# Substitutions in a minibinder against a Halogeometricum DUF7344 protein

The target is a DUF7344 domain-containing protein from Halogeometricum.

Target sequence: MFETLADATPRRVLLALTDDAPVTVRTLARRVEPDSRVSSTRTVLRHQHLPKLERHGFVWWDRADGTVGRGSRWSDVRSILDAIEYPAERTVPA

Starting minibinder sequence: PSAKERRIAFAKKIINAMFEAAKETKGKKDDWVKVALKKLKELQKEANEEESKLLAIGFDLIQLVKEGEEDEVSEKDIEMVGNAILNKAN

Predicted structure:
């Protein structure tokens, strides 16, 4: 779990899905690596990061539609991200 | 050599082929797509099942570049995907 989140790219994916979900892999590529080309970032997302996030249940990924959304274990990974980024300032809606 | 060492060596062949294609074509999209595809198809002839999974990453990049709006392929693009290929080989 924590090894998966050590890399900045999967953290940026999860943060992007916090803001808006579901989204396309193309949209994720633009958001998570804005200084890189979309084609190379899409490749890395499809073959390295999304499979790992999907296996842990943090995202669902429809390969046919190219869409990604919040997975069945979303609350678990959000709690971990909240603890890492802003533990003191978080206002949590009910 | 171990199965892991063989996979990593093959991953490096894929990465080198993509860099060689970029050097030969000066990164021009349509030329790079053609040259990279040819080089990876040659590697495919000698690939086992696991090595073919590594090649799939390279073929996916080629396809996404072909479909994309970019006019060029940079060495940074190849390096980024190359790291993903090495990660899968490991």
């Amino acid at each position: 779990m924590f090894e998966t989140l050590a890399d900045a790219t999967p953290r940026r994916v999860l943060l992007a899905l916090t803001d808006d979900a579901p989204v396309t892999v193309r949209t994720l590529a633009r958001r998570v690596e804005p200084d890189s080309r979309v084609s190379s970032t899409r490749t890395v997302l499809r073959h390295q990061h999304l499979p790992k996030l999907e296996r842990h249940g943090f995202v669902w990924w429809d390969r046919a539609d190219g869409t990604v959304g919040r997975g069945s274990r979303w609350s678990d990974v959000r709690s971990i991200l909240d603890a890492i980024e802003y533990p003191a300032e978080r206002t949590v809606p009910a | 050599p171990s199965a892991k060492e063989r996979r990593i060596a093959f991953a490096k062949k894929i990465i080198n082929a993509m860099f060689e294609a970029a050097k030969e074509t000066k990164g021009k999209k349509d030329d790079w797509v053609k040259v990279a595809l040819k080089k990876l198809k040659e590697l495919q002839k000698e690939a086992n099942e696991e090595e073919s999974k590594l090649l799939a990453i390279g073929f996916d990049l080629i396809q996404l570049v072909k479909e994309g709006e970019e006019d060029e392929v940079s060495e940074k693009d190849i390096e980024m995907v190359g790291n993903a290929i090495l990660n899968k080989a490991n």

All structures here are computed, and every effect on binding is a prediction that no experiment has checked.

Trial 1. What happens when E70A puts alanine in a loop of the starting binder? The substitution is predicted to diminish binding. Binder Glu70 hydrogen-bonds to the backbone of target Val38 and Ser39 and to the Ser39 side chain. Alanine still rests against target Arg37 but has no carboxylate to accept those bonds, which probably explains the loss. The starting design remains the parent, the best design so far and the basis of the next trial.

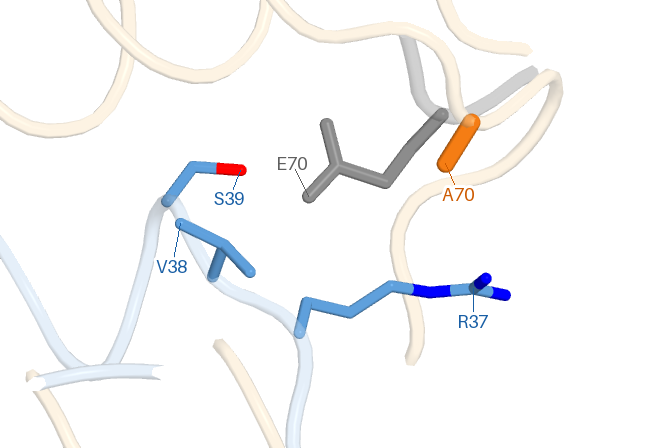
E70A is shown with the old side chain in gray, the new one in orange, and target Arg37, Val38 and Ser39 in blue. These views use one predicted model apiece and draw its polar contacts as dashes; the description keeps to bonds found in a majority of the models.

Trial 2. How does the binder respond to L61G in its third helix? The predicted effect is strongly negative. Binder Leu61 lies against target Ser40 and Thr43, whereas the glycine variant cannot be placed reliably on the target. Glycine removes the side chain and tends to destabilize helices, and either could contribute.

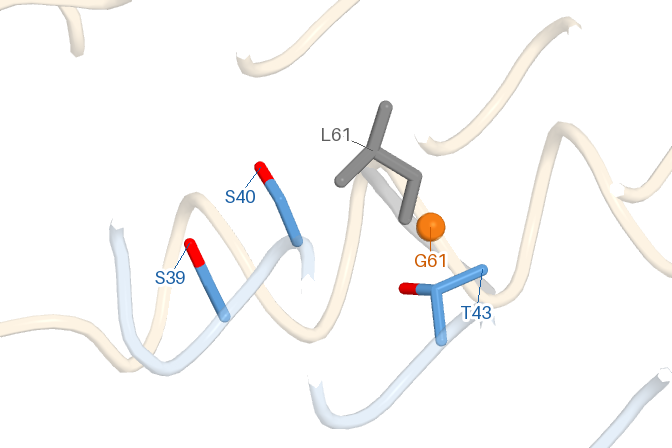
L61G is shown beside target Ser39, Ser40 and Thr43.

Trial 3. What does M80Y do in the binder's fourth helix? It is predicted to boost binding, and the variant becomes the parent. Methionine contacts target Ser36, Ser40 and Val44. Tyrosine keeps the latter two and exchanges Ser36, in a loop, for Thr41, in a helix. Its broad, rigid ring may cover this helical surface better than a flexible chain does.

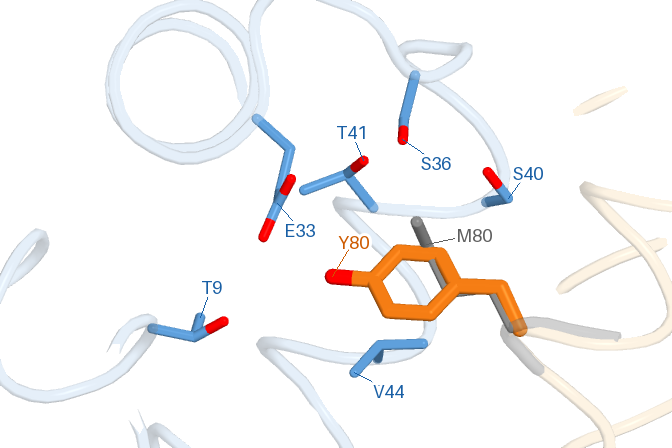
M80Y is shown with nearby target residues, including Ser36, Ser40, Thr41 and Val44.

Trial 4. What follows when L61S places a small polar residue in the third helix? Predicted binding falls sharply, so leucine stays. Binder Ser61 still touches target Thr43 but loses the contact leucine makes with Ser40. Together with the glycine result, this suggests that the position needs enough bulk to span both residues, which lie about a helical turn apart.

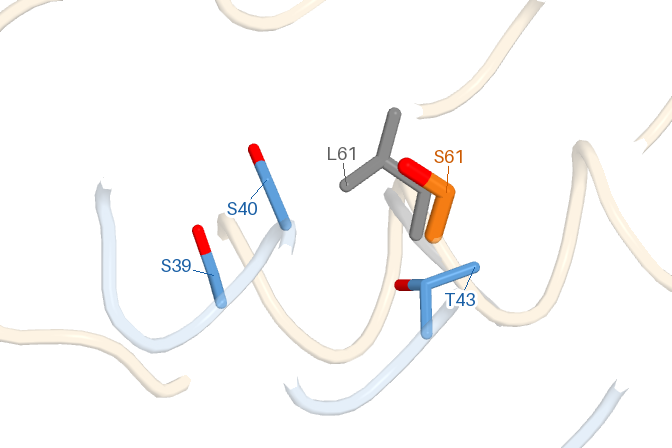
L61S appears opposite target Ser39, Ser40 and Thr43.

Trial 5. How do L61Q in the third helix and A84T in the fourth fare together? The pair is predicted to be very harmful. In the parent, Leu61 meets target Ser40 and Thr43, while Ala84 only grazes target Val44 and Gln48. The variant yields no trustworthy arrangement to compare. A polar amide may replace leucine poorly, and threonine suits helices less than alanine does, but the trial cannot separate these effects.

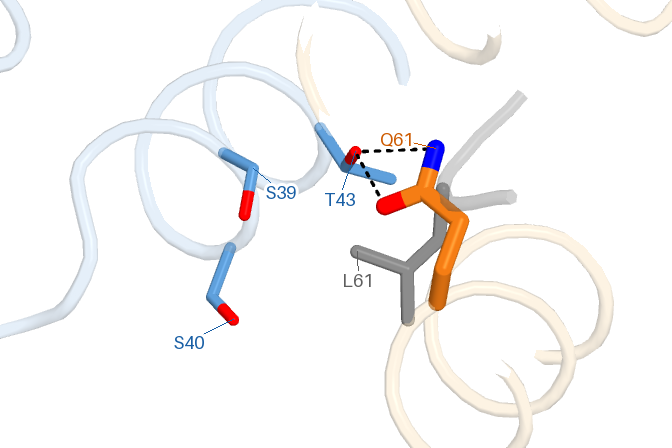
L61Q is drawn with target Ser39, Ser40 and Thr43.

Trial 6. What is the effect of D77Q, which trades an acid for a longer, neutral amide in the fourth helix? It is predicted to diminish binding greatly. Binder Asp77 sits against target Arg37 and Ser40 and hydrogen-bonds to the serine. A short acid plausibly suits a spot between a hydroxyl and a positive charge, though the variant's placement is too uncertain to show what glutamine does.

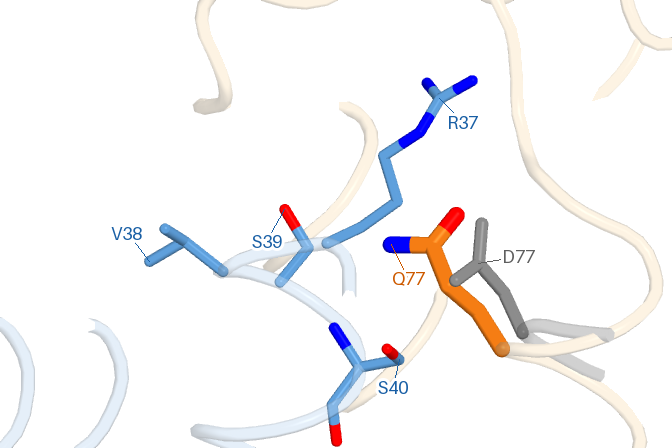
The D77Q variant is laid onto the parent's pose near target Arg37, Val38, Ser39 and Ser40.

Trial 7. What comes of combining the loop substitutions G68S and E72D? The predicted effect is positive, and both pass into the new parent. Binder Glu72 only brushes target Arg37, whereas Asp72 makes a salt bridge and a backbone hydrogen bond with it. Binder Gly68 has a marginal contact with target Ser39, and Ser68 has no consistent partner on the target. The closer engagement of Arg37 is a plausible explanation, but neither substitution is tested alone.

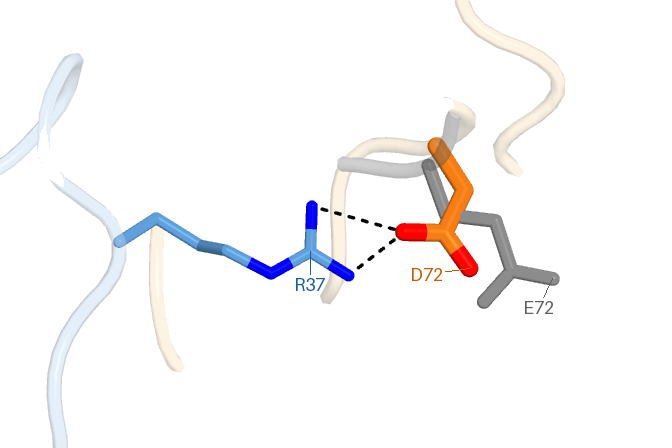
E72D is shown next to target Arg37.

Trial 8. How does an aromatic ring fare in the third helix, through L61F? It is predicted to be helpful and is carried forward. Binder Phe61 retains leucine's contacts with target Ser40 and Thr43 and also reaches Ser39. These small side chains probably leave room for a large, flat group to lie along the target helix. Although polar, serine and threonine offer carbon atoms for such packing.

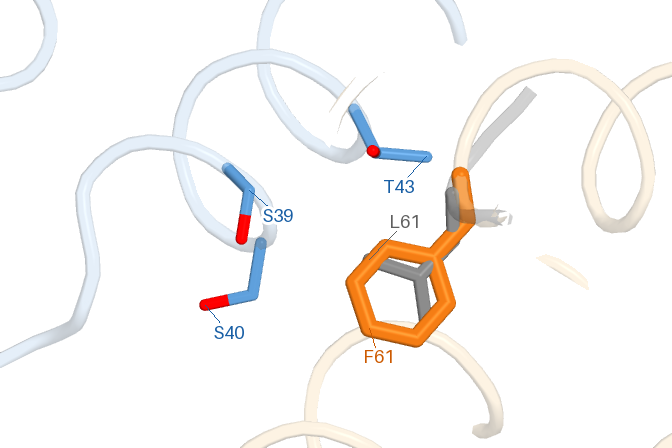
L61F is shown against target Ser39, Ser40 and Thr43.

Trial 9. What happens when I57V shortens a side chain in the third helix? The substitution is predicted to be harmless, with no clear gain, so the parent keeps Ile57. Both isoleucine and valine lean on target His47. They are similarly branched and nonpolar, and the extra carbon seems to add little.

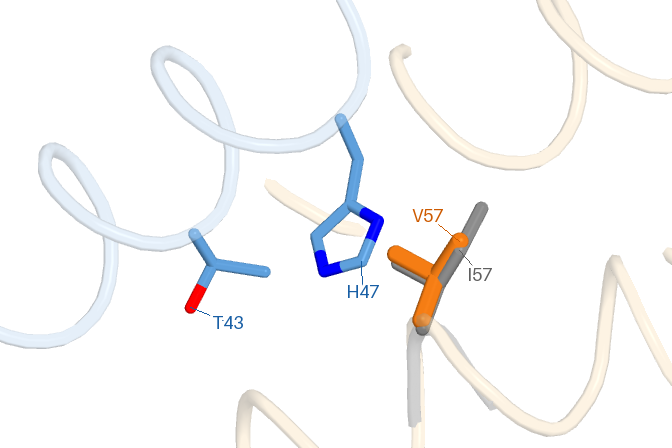
I57V appears with target Thr43 and His47.

Trial 10. What do F61V in the third helix and E70L in the loop do jointly? They are predicted to diminish binding severely, and no dependable model of the complex emerges. Valine is much smaller than the ring that covers target Ser39, Ser40 and Thr43. Leucine cannot reproduce the hydrogen bonds from binder Glu70 to target Val38 and Ser39. Earlier trials make both losses plausible causes, in unknown proportions.

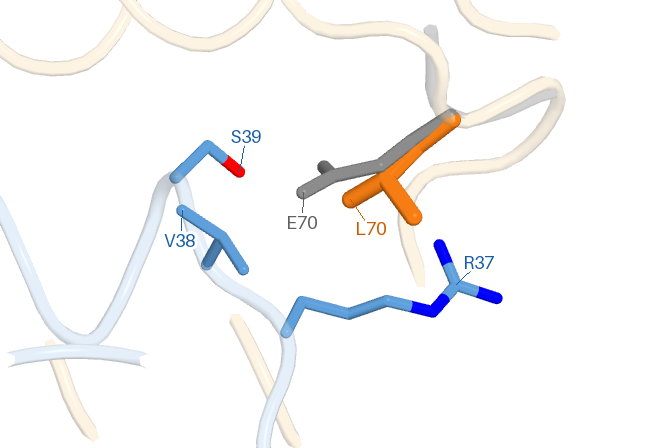
E70L is shown with the variant superimposed on the parent's pose, beside target Arg37, Val38 and Ser39.

Trial 11. How does the binder take D72S in the loop together with D77H in the fourth helix? The predicted effect is negative, and neither is kept. Binder Ser72 preserves the backbone hydrogen bond to target Arg37 and replaces the salt bridge with a hydrogen bond. Binder His77 still touches Arg37 but loses aspartate's packing and hydrogen bond with target Ser40. On this trial alone, either change could be responsible.

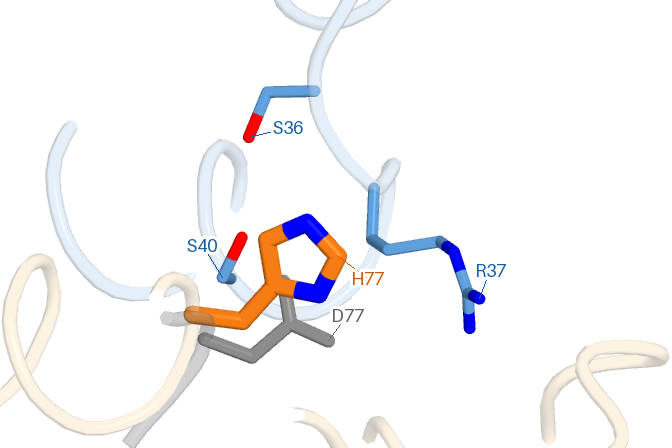
D77H is drawn near target Ser36, Arg37 and Ser40.

Trial 12. What results from D72Q in the loop plus V81M in the fourth helix? This combination is predicted to be highly harmful. Binder Gln72 loses both the salt bridge and the backbone hydrogen bond to target Arg37. Binder Met81 contacts target Ser40 and Thr43 as valine does, but binder Asp77 lets go of Ser40 and forms a salt bridge with Arg37. The longer methionine may crowd its neighbor, or the altered loop may redirect it.

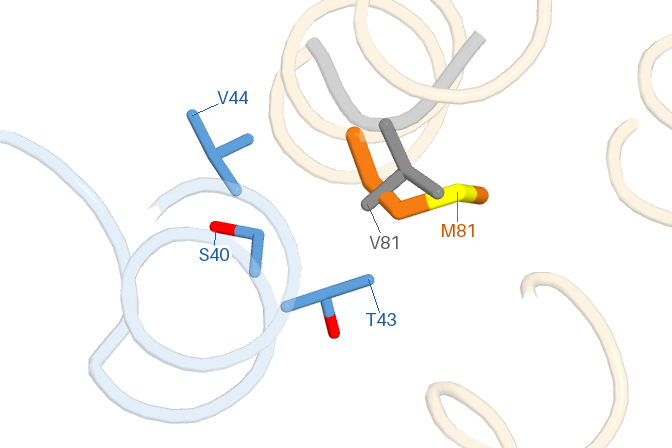
V81M is shown facing target Ser40, Thr43 and Val44.

Trial 13. What does E70A do now that the parent carries Phe61, Ser68, Asp72 and Tyr80? Again it is predicted to diminish binding. As before, alanine stays against target Arg37 and gives up the hydrogen bonds to Val38 and Ser39. The gains elsewhere apparently do not make this carboxylate dispensable.

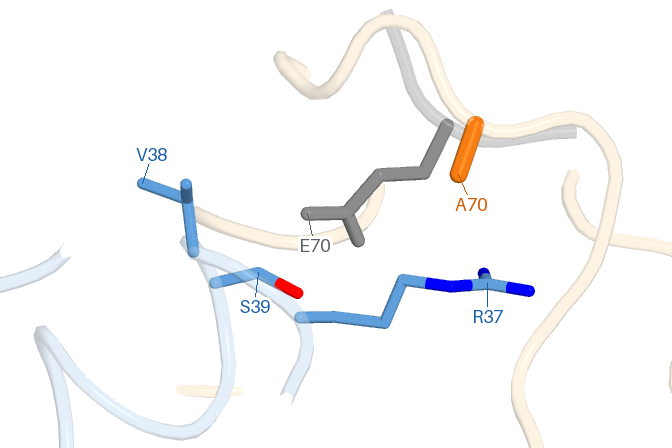
E70A appears beside target Arg37, Val38 and Ser39.

Trial 14. How does the loop substitution D72S behave on its own? The predicted effect is neutral, and the parent keeps Asp72. Serine holds the backbone hydrogen bond to target Arg37 and offers another hydrogen bond in place of the salt bridge, so a charge here seems optional. This also points to D77H as the likely source of the loss in trial 11.

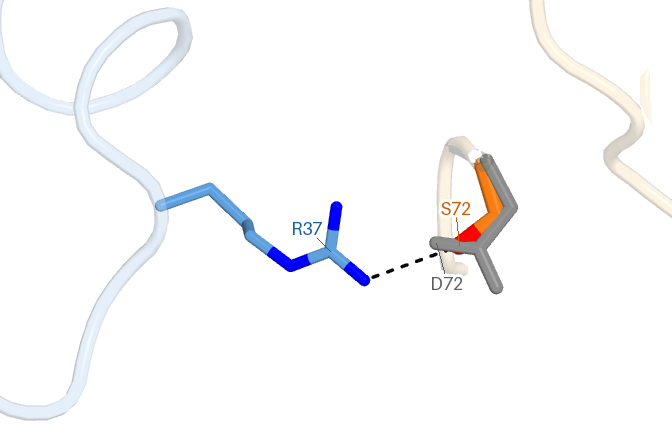
D72S is drawn alongside target Arg37.

Trial 15. What happens with D60G in the third helix? Modeled binding drops steeply. Binder Asp60 forms a salt bridge with target Arg46 and both touches and hydrogen-bonds to His47. With glycine the binder shifts, leaving this position in only faint contact with target Asp76. Binder Leu64 also parts from target Thr43, and binder Asp72 loses its backbone bond to target Arg37. Asp60 may therefore help set the orientation of the whole binder.

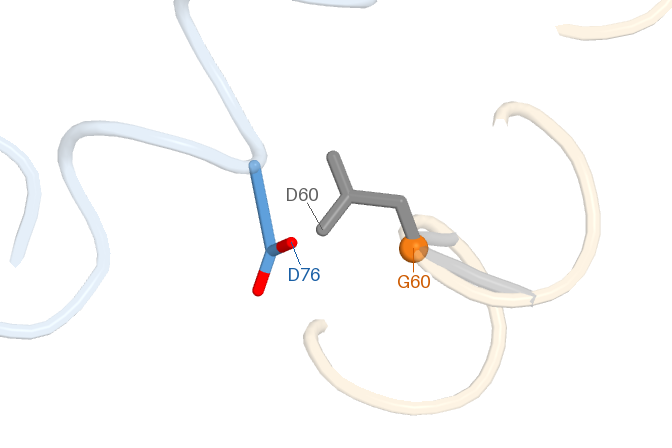
D60G is shown near target Asp76, with the old binder laid onto the new pose.

Trial 16. What is the result of L64D in the third helix with D72K in the loop? The predicted effect is strongly negative. Binder Leu64 nestles against target Ser39, Arg42 and Thr43. Aspartate trades the Thr43 packing for a hydrogen bond and adds salt bridges to target Arg42 and Arg46. Binder Lys72 loses both bonds to the like-charged target Arg37, which gains a salt bridge with binder Asp77. Repulsion at the lysine, the cost of stripping water from Asp64, or both may outweigh the new pairings.

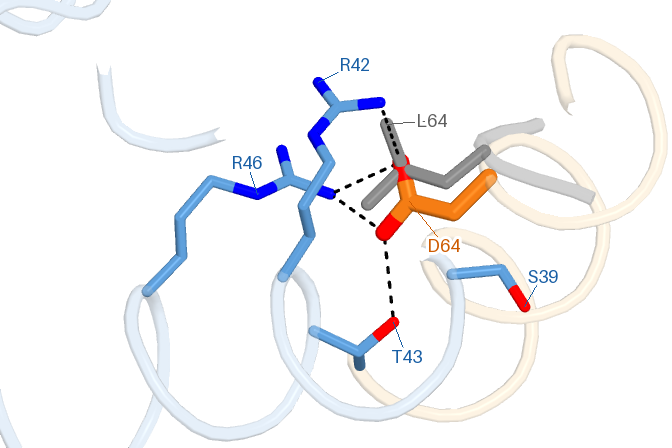
L64D is shown among target Ser39, Arg42, Thr43 and Arg46.

Trial 17. What changes when E70D shortens an acid in the loop? Predicted binding is about the same, so Glu70 stays. Aspartate loses the hydrogen bonds to target Val38 and Ser39 but remains against Arg37 and gains a salt bridge to it. That bridge probably compensates, an option that alanine lacks.

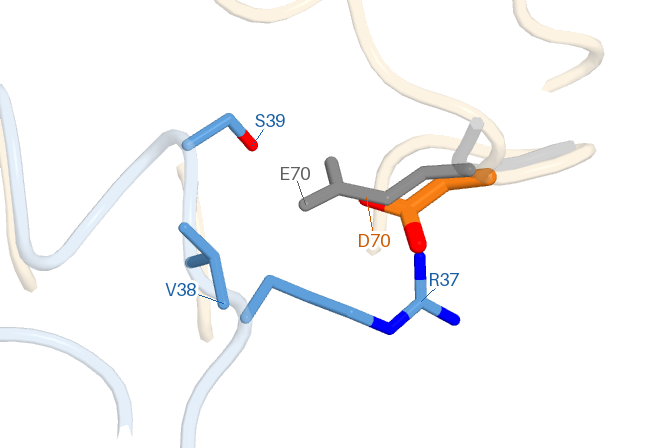
E70D is drawn with target Arg37, Val38 and Ser39.

Trial 18. How does the binder respond when D60Y places an aromatic residue in the third helix? The substitution is predicted to be very harmful and is not kept. Tyrosine lies against target Thr43, Arg46 and His47 but lacks aspartate's salt bridge and hydrogen bond. Binder Leu64 loses target Thr43, and binder Glu70 loses its bonds to the target backbone, although binder Asp77 gains a salt bridge to target Arg37. With both glycine and tyrosine faring badly, the position seems to depend on aspartate's polar bonds.

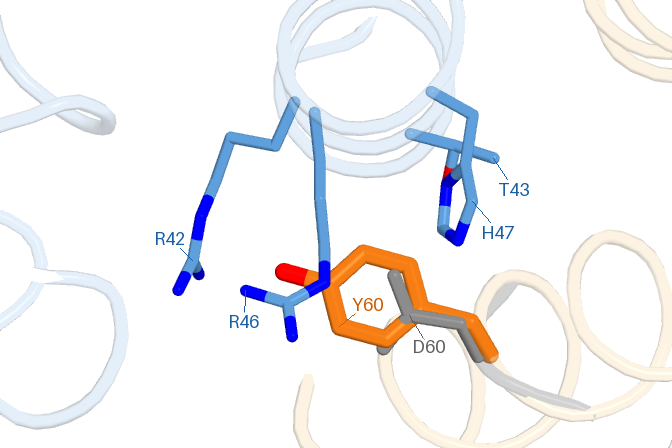
D60Y appears with target Arg42, Thr43, Arg46 and His47.

The best design overall is the parent established in trial 8. It carries L61F, G68S, E72D and M80Y, has a confidently modeled interface, and is predicted to bind far better than the starting design.

Final sequence: PSAKERRIAFAKKIINAMFEAAKETKGKKDDWVKVALKKLKELQKEANEEESKLLAIGFDFIQLVKESEEDDVSEKDIEYVGNAILNKAN

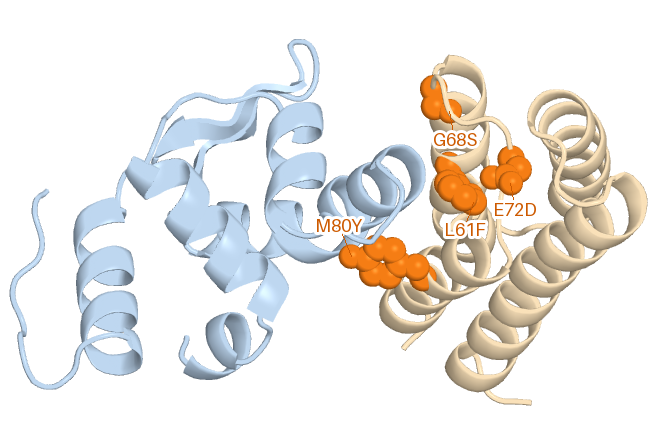
The final complex is shown with the target in pale blue, the binder in pale orange, and the side chains that differ from the start as orange spheres.

The predictions favor a binder that covers the target's helical surface from Ser39 to Val44 with largely nonpolar side chains. Aromatic rings do best among the residues tried at binder positions 61 and 80, with Phe61 over target Ser39, Ser40 and Thr43, and Tyr80 over Ser40, Thr41 and Val44. Binder Leu64 and Val81 complete this patch, though neither is varied alone. Farther along, isoleucine or valine at binder position 57 serves against target His47, and binder Asn87 touches target Gln48.

Around that patch, the predictions favor well-placed acids: binder Asp60 for target Arg46 and His47, binder Asp77 for target Arg37 and Ser40, and glutamate or aspartate at binder position 70 for the target stretch from Arg37 to Ser39. Binder position 72 accepts aspartate or serine, both of which keep the backbone hydrogen bond to target Arg37.

They disfavor small or polar residues at binder position 61, alanine at 70, glycine or tyrosine at 60, and glutamine or probably histidine at 77. Extra salt bridges are no guarantee of better predicted binding when existing packing and hydrogen bonds are lost along the way.